Biochemist: The target is the co-chaperone HscB C-terminal oligomerisation domain-containing protein from Gammaproteobacteria.

Its sequence: MAEPGSFYRAPVLAGELVDRISILRIRRQRMDDTDSLLNVEQELAALELTGSALLTNPALQPLLEELQGMNEALWEIEEALRDCEQVHDFSEYFIRLARSAYITRDERASVKRRINFLAGPAIIEEKNHAAH

The starting minibinder: QSLSPRARAIIKRVLHIVVGQGDYPAGIAYLRRRIEALRRDPDAARRDIRVLTGFLVSVQRMYAEEERAARAR

Predicted complex (target, then binder):
């Protein structure tokens, strides 16, 4: 399918791509459903190949690690929220968990925007090699 | 690439202290001590230290927001 030439889409793709890689790495490590795990490993391998330049970029490393820490925290917070839902516990603890998730998601969006800015044209590798 | 089980346990413990018990200073202090211990440990994974340092930023942000909410009350 033909796309606009070699135009770069860095702000949208870089942060989103590395965020998805980060989340898939967590899912791979924490899920105990072997059928779903094969799908996760397949997608992760494809995305890690596509994002290899981003993942090895020294300028991005602090942001990638910040992102990973946020996603690890969100996994724990969301797991705890689900535990509360299972026993119908919507007390102050639930509210604190929900606010913590909200704050962390806002910070994650900020980190993703900074990744997009620093990555510049690196995201459009697939479009660049197809465009000459 | 994966965060070690030890580092994941540290994150879980910090969240228990700061969110479960509501004690941000204690959770931040614990996390700082764990990061420093890992820095002194020659066998500790460098990625664990970096990810936990990023997590510290997140916890400090949660604390700042909690302090703003408390002052507005």
């Amino acid at each position: 399918m033909a796309e606009p030439g070699s135009f770069y889409r860095a702000p949208v793709l870089a942060g989103e791509l590395v965020d998805r890689i980060s989340i898939l790495r967590i899912r791979r490590q924490r899920m105990d459903d072997t059928d779903s795990l094969l799908n996760v490993e397949q997608e992760l391998a494809a995305l890690e190949l596509t994002g290899s330049a981003l993942l090895t970029n020294p300028a991005l490393q602090p942001l990638l690690e910040e992102l990973q820490g946020m996603n690890e925290a969100l996994w724990e917070i969301e797991e705890a929220l689900r535990d509360c839902e299972q026993v119908h516990d919507f007390s102050e603890y639930f509210i604190r968990l929900a606010r913590s998730a909200y704050i962390t998601r806002d910070e994650r969006a900020s980190v993703k925007r900074r990744i997009n800015f620093l990555a510049g044209p690196a995201i459009i590798e697939e479009k660049n090699h197809a465009a000459h | 690439q994966s965060l070690s089980p030890r580092a994941r346990a540290i994150i879980k413990r910090v969240l228990h202290i700061v969110v479960g018990q509501g004690d941000y200073p204690a959770g931040i202090a614990y996390l700082r001590r764990r990061i420093e211990a890992l820095r002194r440990d020659p066998d500790a994974a460098r990625r664990d230290i970096r990810v936990l340092t990023g997590f510290l930023v997140s916890v400090q942000r949660m604390y700042a927001e909690e302090e703003r909410a408390a002052r507005a009350r």

Structural biologist: All structures and binding outcomes here come from computed predictions, not measurements.

Biochemist: In the binder's first helix, L15 rests against target A73, E76 and I77. What does L15→F do to binding?

Structural biologist: It is predicted to impair binding severely. No reliable bound arrangement emerges, so I can only infer that the ring is too bulky for this spot.

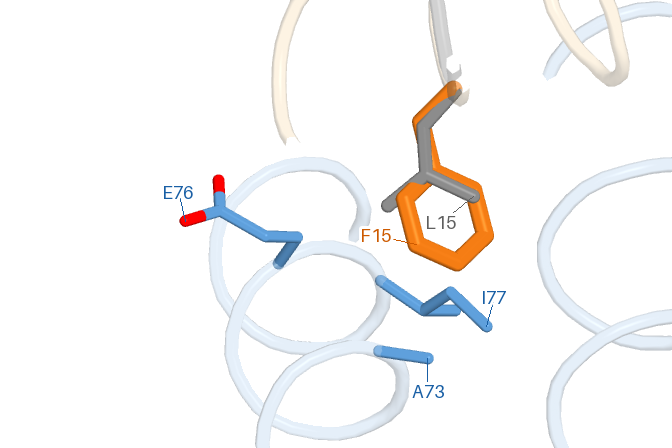
L15→F beside target A73, E76 and I77, with the old side chain gray, the new one orange and target residues blue. Each close-up shows one of several predicted models, with close polar atoms joined by dashes; the discussion ignores those that don't recur across predictions.

Biochemist: Binder V19 contacts target Y93, R96 and L97, with a backbone hydrogen bond to R96. Does V19→Q make the association less stable?

Structural biologist: Yes, far less stable in the prediction, with no trustworthy placement of the binder. A longer, polar side chain probably suits this largely hydrophobic patch poorly.

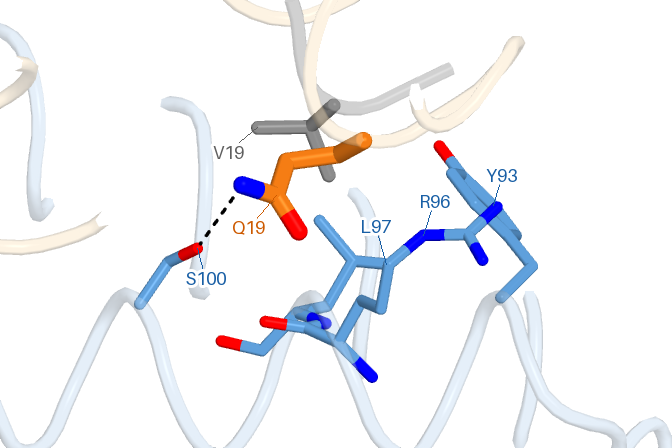
V19→Q with target Y93, R96, L97 and S100.

Biochemist: In the binder's third helix, R61 forms a salt bridge with target E107. What would you expect R61→N to do to binding strength?

Structural biologist: Probably nothing. Asparagine still touches E107 without the charge pairing, suggesting that this bridge adds little.

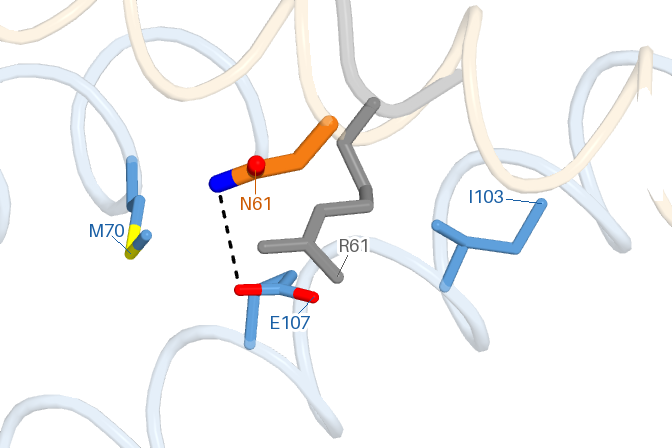
R61→N with target M70, I103 and E107.

Biochemist: Binder G54 only grazes target E65 and E66. Would the G54→H candidate bind less well than the parent, our best design so far?

Structural biologist: No, it should bind about as well, so the parent stays. Histidine meets target P62 and E66, while binder R8 and R50 gain polar contacts. Binder V51 loses target Q68, perhaps offsetting those gains.

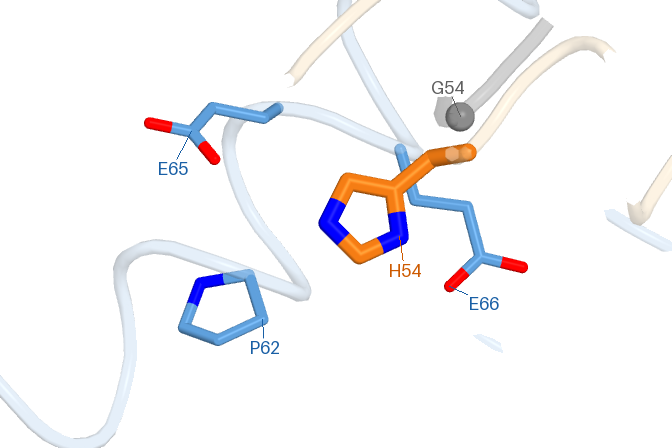
G54→H with target P62, E65 and E66.

Biochemist: Binder R50, in helix 3, lies against target E65. How would you characterise R50→Q?

Structural biologist: Favourable: predicted binding improves, and this becomes the parent. Glutamine keeps that contact, while binder R8 stops touching target R30. Easing that like-charge encounter might help, but the contacts offer no clear explanation.

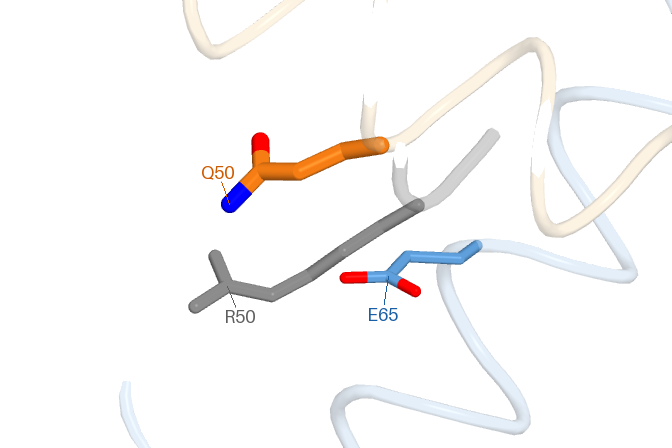
R50→Q with target E65.

Biochemist: Further along, binder E66 makes a salt bridge to target R99. Explain what E66→D does.

Structural biologist: It impairs modelled binding. The bridge survives, but binder M62 loses target S100. The shorter acid may need the helix to shift to reach its partner.

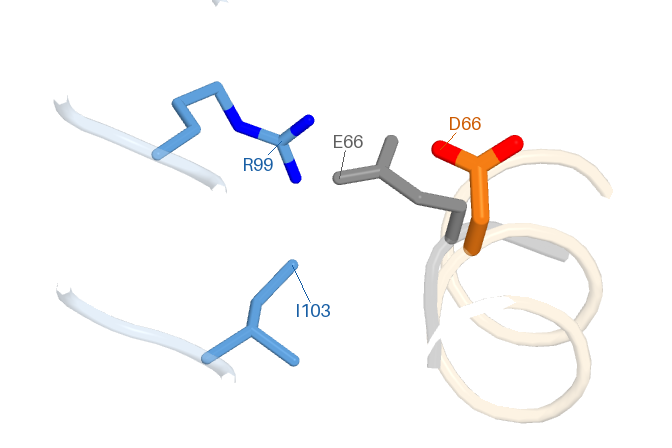
E66→D with target R99 and I103.

Biochemist: Binder S58 sits against target M70. Does S58→M destabilise the complex?

Structural biologist: No, computed stability is about the same, so serine stays. Methionine also reaches target A73 and T104, and binder L15 picks up A73, but the extra contact brings no evident benefit.

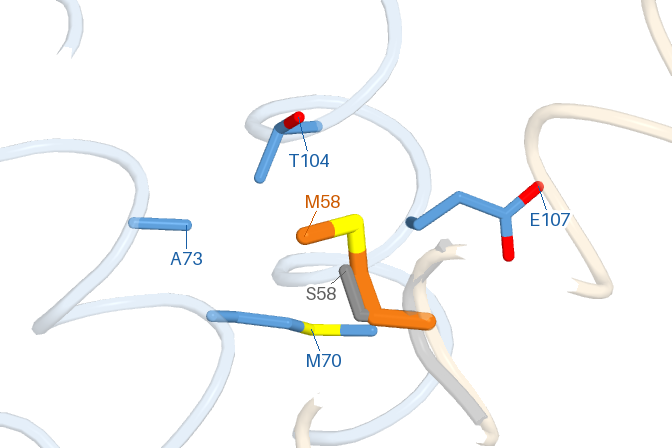
S58→M with target M70, A73, T104 and E107.

Biochemist: In the binder's opening loop, L3 leans on target E72, and its backbone hydrogen-bonds to target Q29. What do you expect from L3→D?

Structural biologist: Probably much weaker binding. Aspartate hardly reaches Q29, and binder S2 loses it too, although binder R8 and I11 gain contacts. Leucine may anchor the loop in a way a short acid cannot.

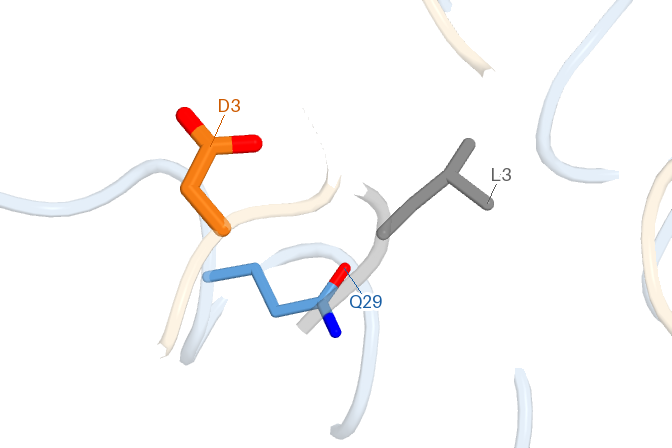
L3→D near target Q29, with the old binder laid onto the new pose.

Biochemist: Binder R8, in helix 1, touches target Q29 near the similarly charged R30. Would the R8→Y candidate bind less well?

Structural biologist: No, about as well by prediction, and it is not kept. The binder sits differently, with tyrosine against target E85 and hydrogen-bonded to its backbone, so this says little about the original site.

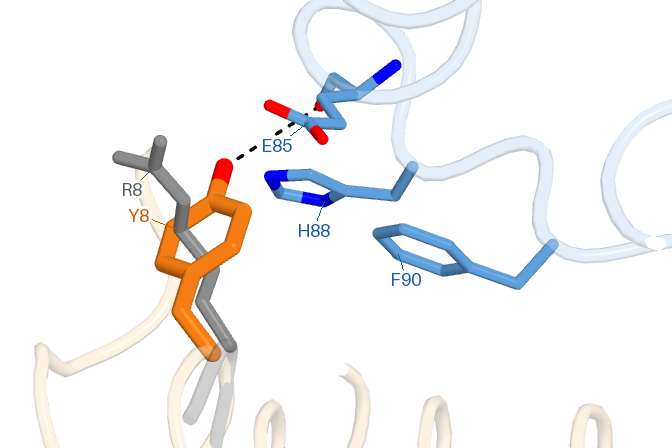
R8→Y with target E85, H88 and F90, the old binder overlaid on the new pose.

Biochemist: Binder R47, in helix 3, lies near another positive charge, target R25. Characterise the effect of R47→F.

Structural biologist: Favourable: modelled binding improves, and the mutation joins R50→Q in the parent. Phenylalanine settles against target Q68, plausibly replacing repulsion with useful packing.

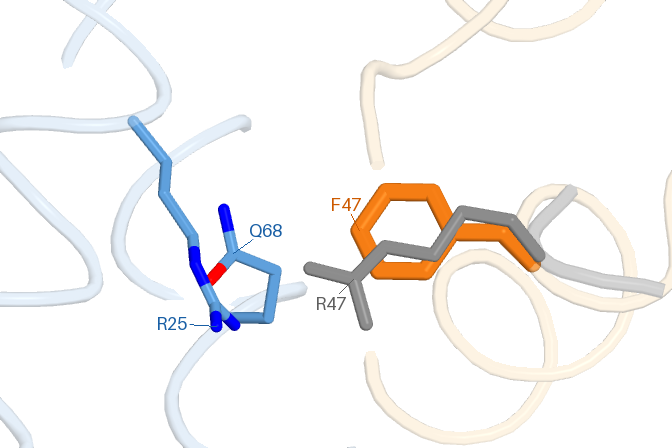
R47→F with target R25 and Q68.

Biochemist: One turn along, binder V51 also touches target Q68. What does V51→L do?

Structural biologist: It is predicted to impair binding. The binder adopts another pose, with leucine against target H88 and F90. Perhaps the original site cannot comfortably hold the longer side chain.

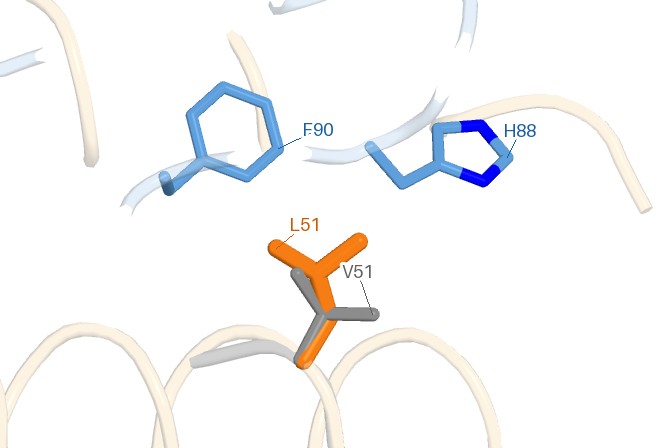
V51→L with target H88 and F90, the old binder overlaid on the new pose.

Biochemist: Back to binder L3, against target Q29 and E72. Does L3→K make the association less stable?

Structural biologist: Yes, predicted stability falls sharply. Lysine finds no lasting partner, and binder S2 and V51 lose their packing, despite a new bridge from binder R8 to target E76. Both charges fare poorly, suggesting that the loss of leucine is what matters.

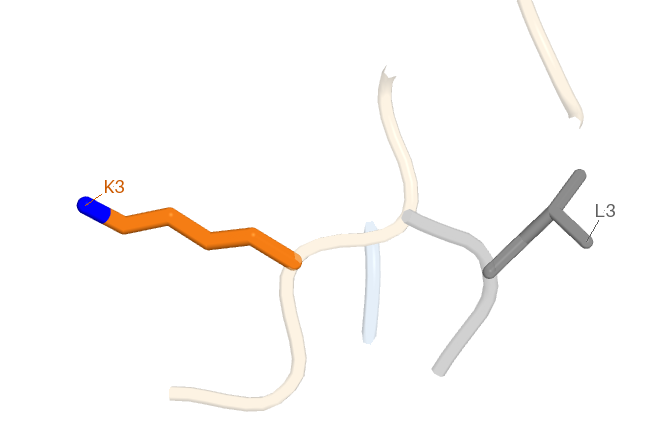
L3→K, with the old binder laid onto the new pose and no target residue close enough to draw.

Biochemist: Binder F47 now rests on target Q68. What would F47→I do to binding strength, if anything?

Structural biologist: Probably weaken it. Isoleucine makes no consistent target contact. Since both residues are uncharged, the ring's reach and broad face seem to contribute something of their own.

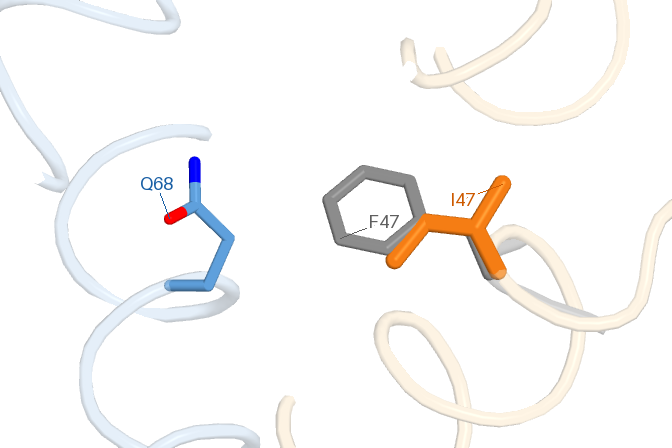
F47→I with target Q68.

Biochemist: Would L3→N, replacing the binder's leucine at target Q29 and E72 with a neutral amide, bind less well than the parent?

Structural biologist: Yes, far less well in the model. Asparagine only brushes those residues. Even without a charge, a polar group apparently cannot replace leucine's hydrophobic packing.

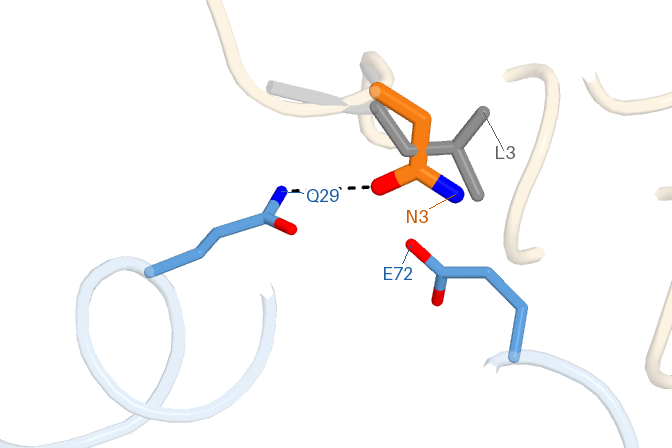
L3→N with target Q29 and E72.

Biochemist: The binder's own E65, late in helix 3, has no stable target contact in the parent. How would you characterise E65→R?

Structural biologist: Favourable: computed binding improves, and this candidate becomes the parent. Arginine lies along target I103 and forms salt bridges with D106 and E107, while binder L15 gains contact with target A73. The charge reversal likely complements this acidic patch.

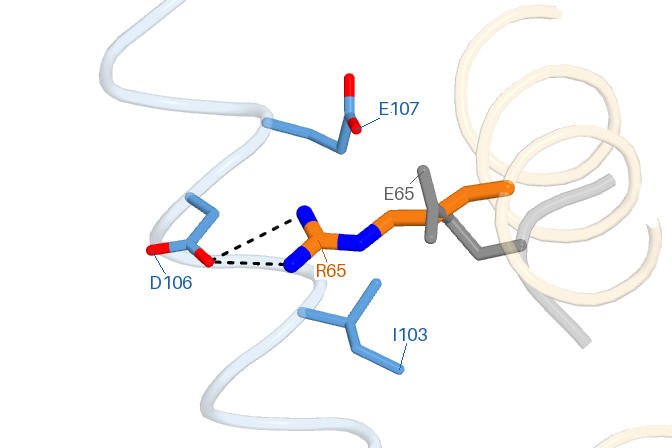
E65→R with target I103, D106 and E107.

Biochemist: Binder A45 sits in a loop with no regular target partner. Explain what A45→D does.

Structural biologist: It leaves predicted binding essentially unchanged and is not kept. Aspartate finds no partner either. Binder Q1 loses its hydrogen bond to target R28, and binder L15 loses target E76, at no apparent cost.

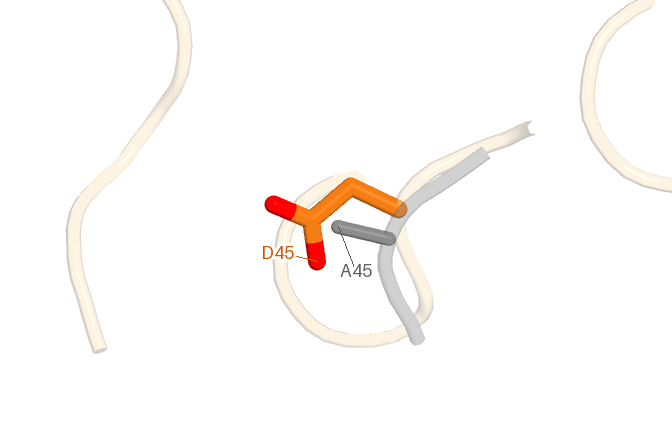
A45→D, with no target residue close enough to draw.

Biochemist: At the binder's tip, the backbone of Q1 hydrogen-bonds to target R28. Does Q1→S destabilise the association?

Structural biologist: No, modelled stability is about the same, so glutamine stays. Serine makes the same bond, which presumably depends little on the side chain.

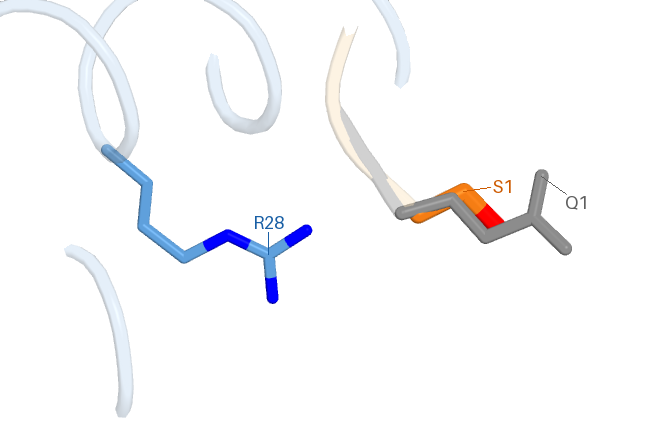
Q1→S with target R28.

Biochemist: Binder Q50 contacts target E65. What would you expect Q50→E to do to binding?

Structural biologist: Probably nothing, so the parent stands. Glutamate keeps the contact despite facing a like charge. With glutamine beating arginine and glutamate matching glutamine, size may matter more than charge here.

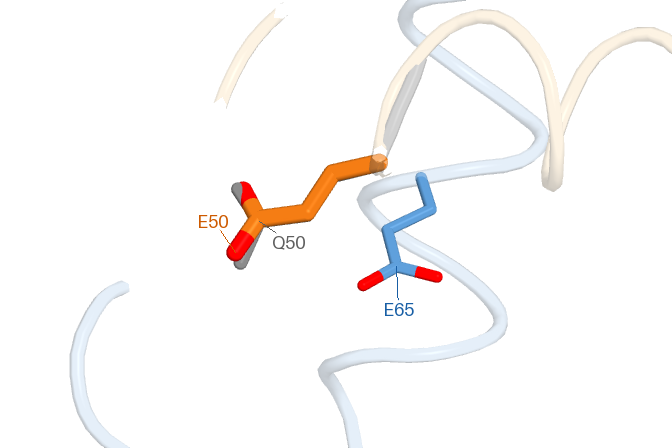
Q50→E with target E65.

Biochemist: Which candidate is best overall?

Structural biologist: The one carrying R47→F, R50→Q and E65→R. It is predicted to bind far better than the start, with a confidently modelled interface.

Its sequence: QSLSPRARAIIKRVLHIVVGQGDYPAGIAYLRRRIEALRRDPDAARFDIQVLTGFLVSVQRMYAREERAARAR

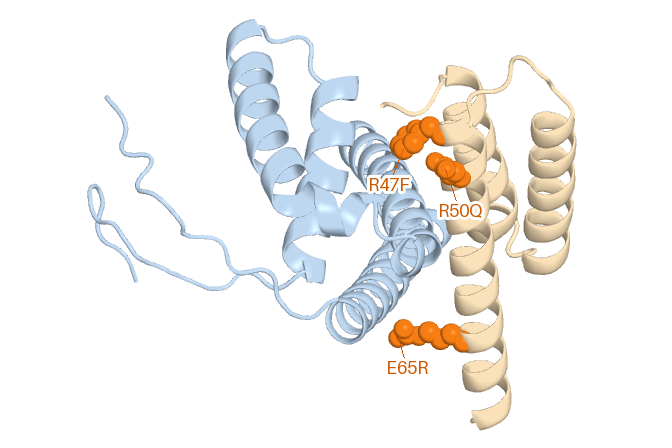
The whole final complex, with the target pale blue, the binder pale orange and side chains that differ from the start as orange spheres.

Biochemist: What does this target want from a binder?

Structural biologist: The predictions favour hydrophobic anchors of a particular size: binder L3 by target Q29 and E72, L15 against target A73, E76 and I77, and V19 at target R96 and L97. Along binder helix 3, they favour aromatic F47 and compact V51 at target Q68, with glutamine or glutamate at position 50. Further along, they favour complementary charges with enough reach: binder R65 for target D106 and E107, and binder E66 for target R99.

In the binder, they argue most strongly against polar or charged residues at position 3, phenylalanine at 15 and glutamine at 19. They also disfavour arginine at 47 or 50, isoleucine at 47, leucine at 51 and aspartate at 66. Extra contacts alone, as at 54 and 58, bring no predicted gain.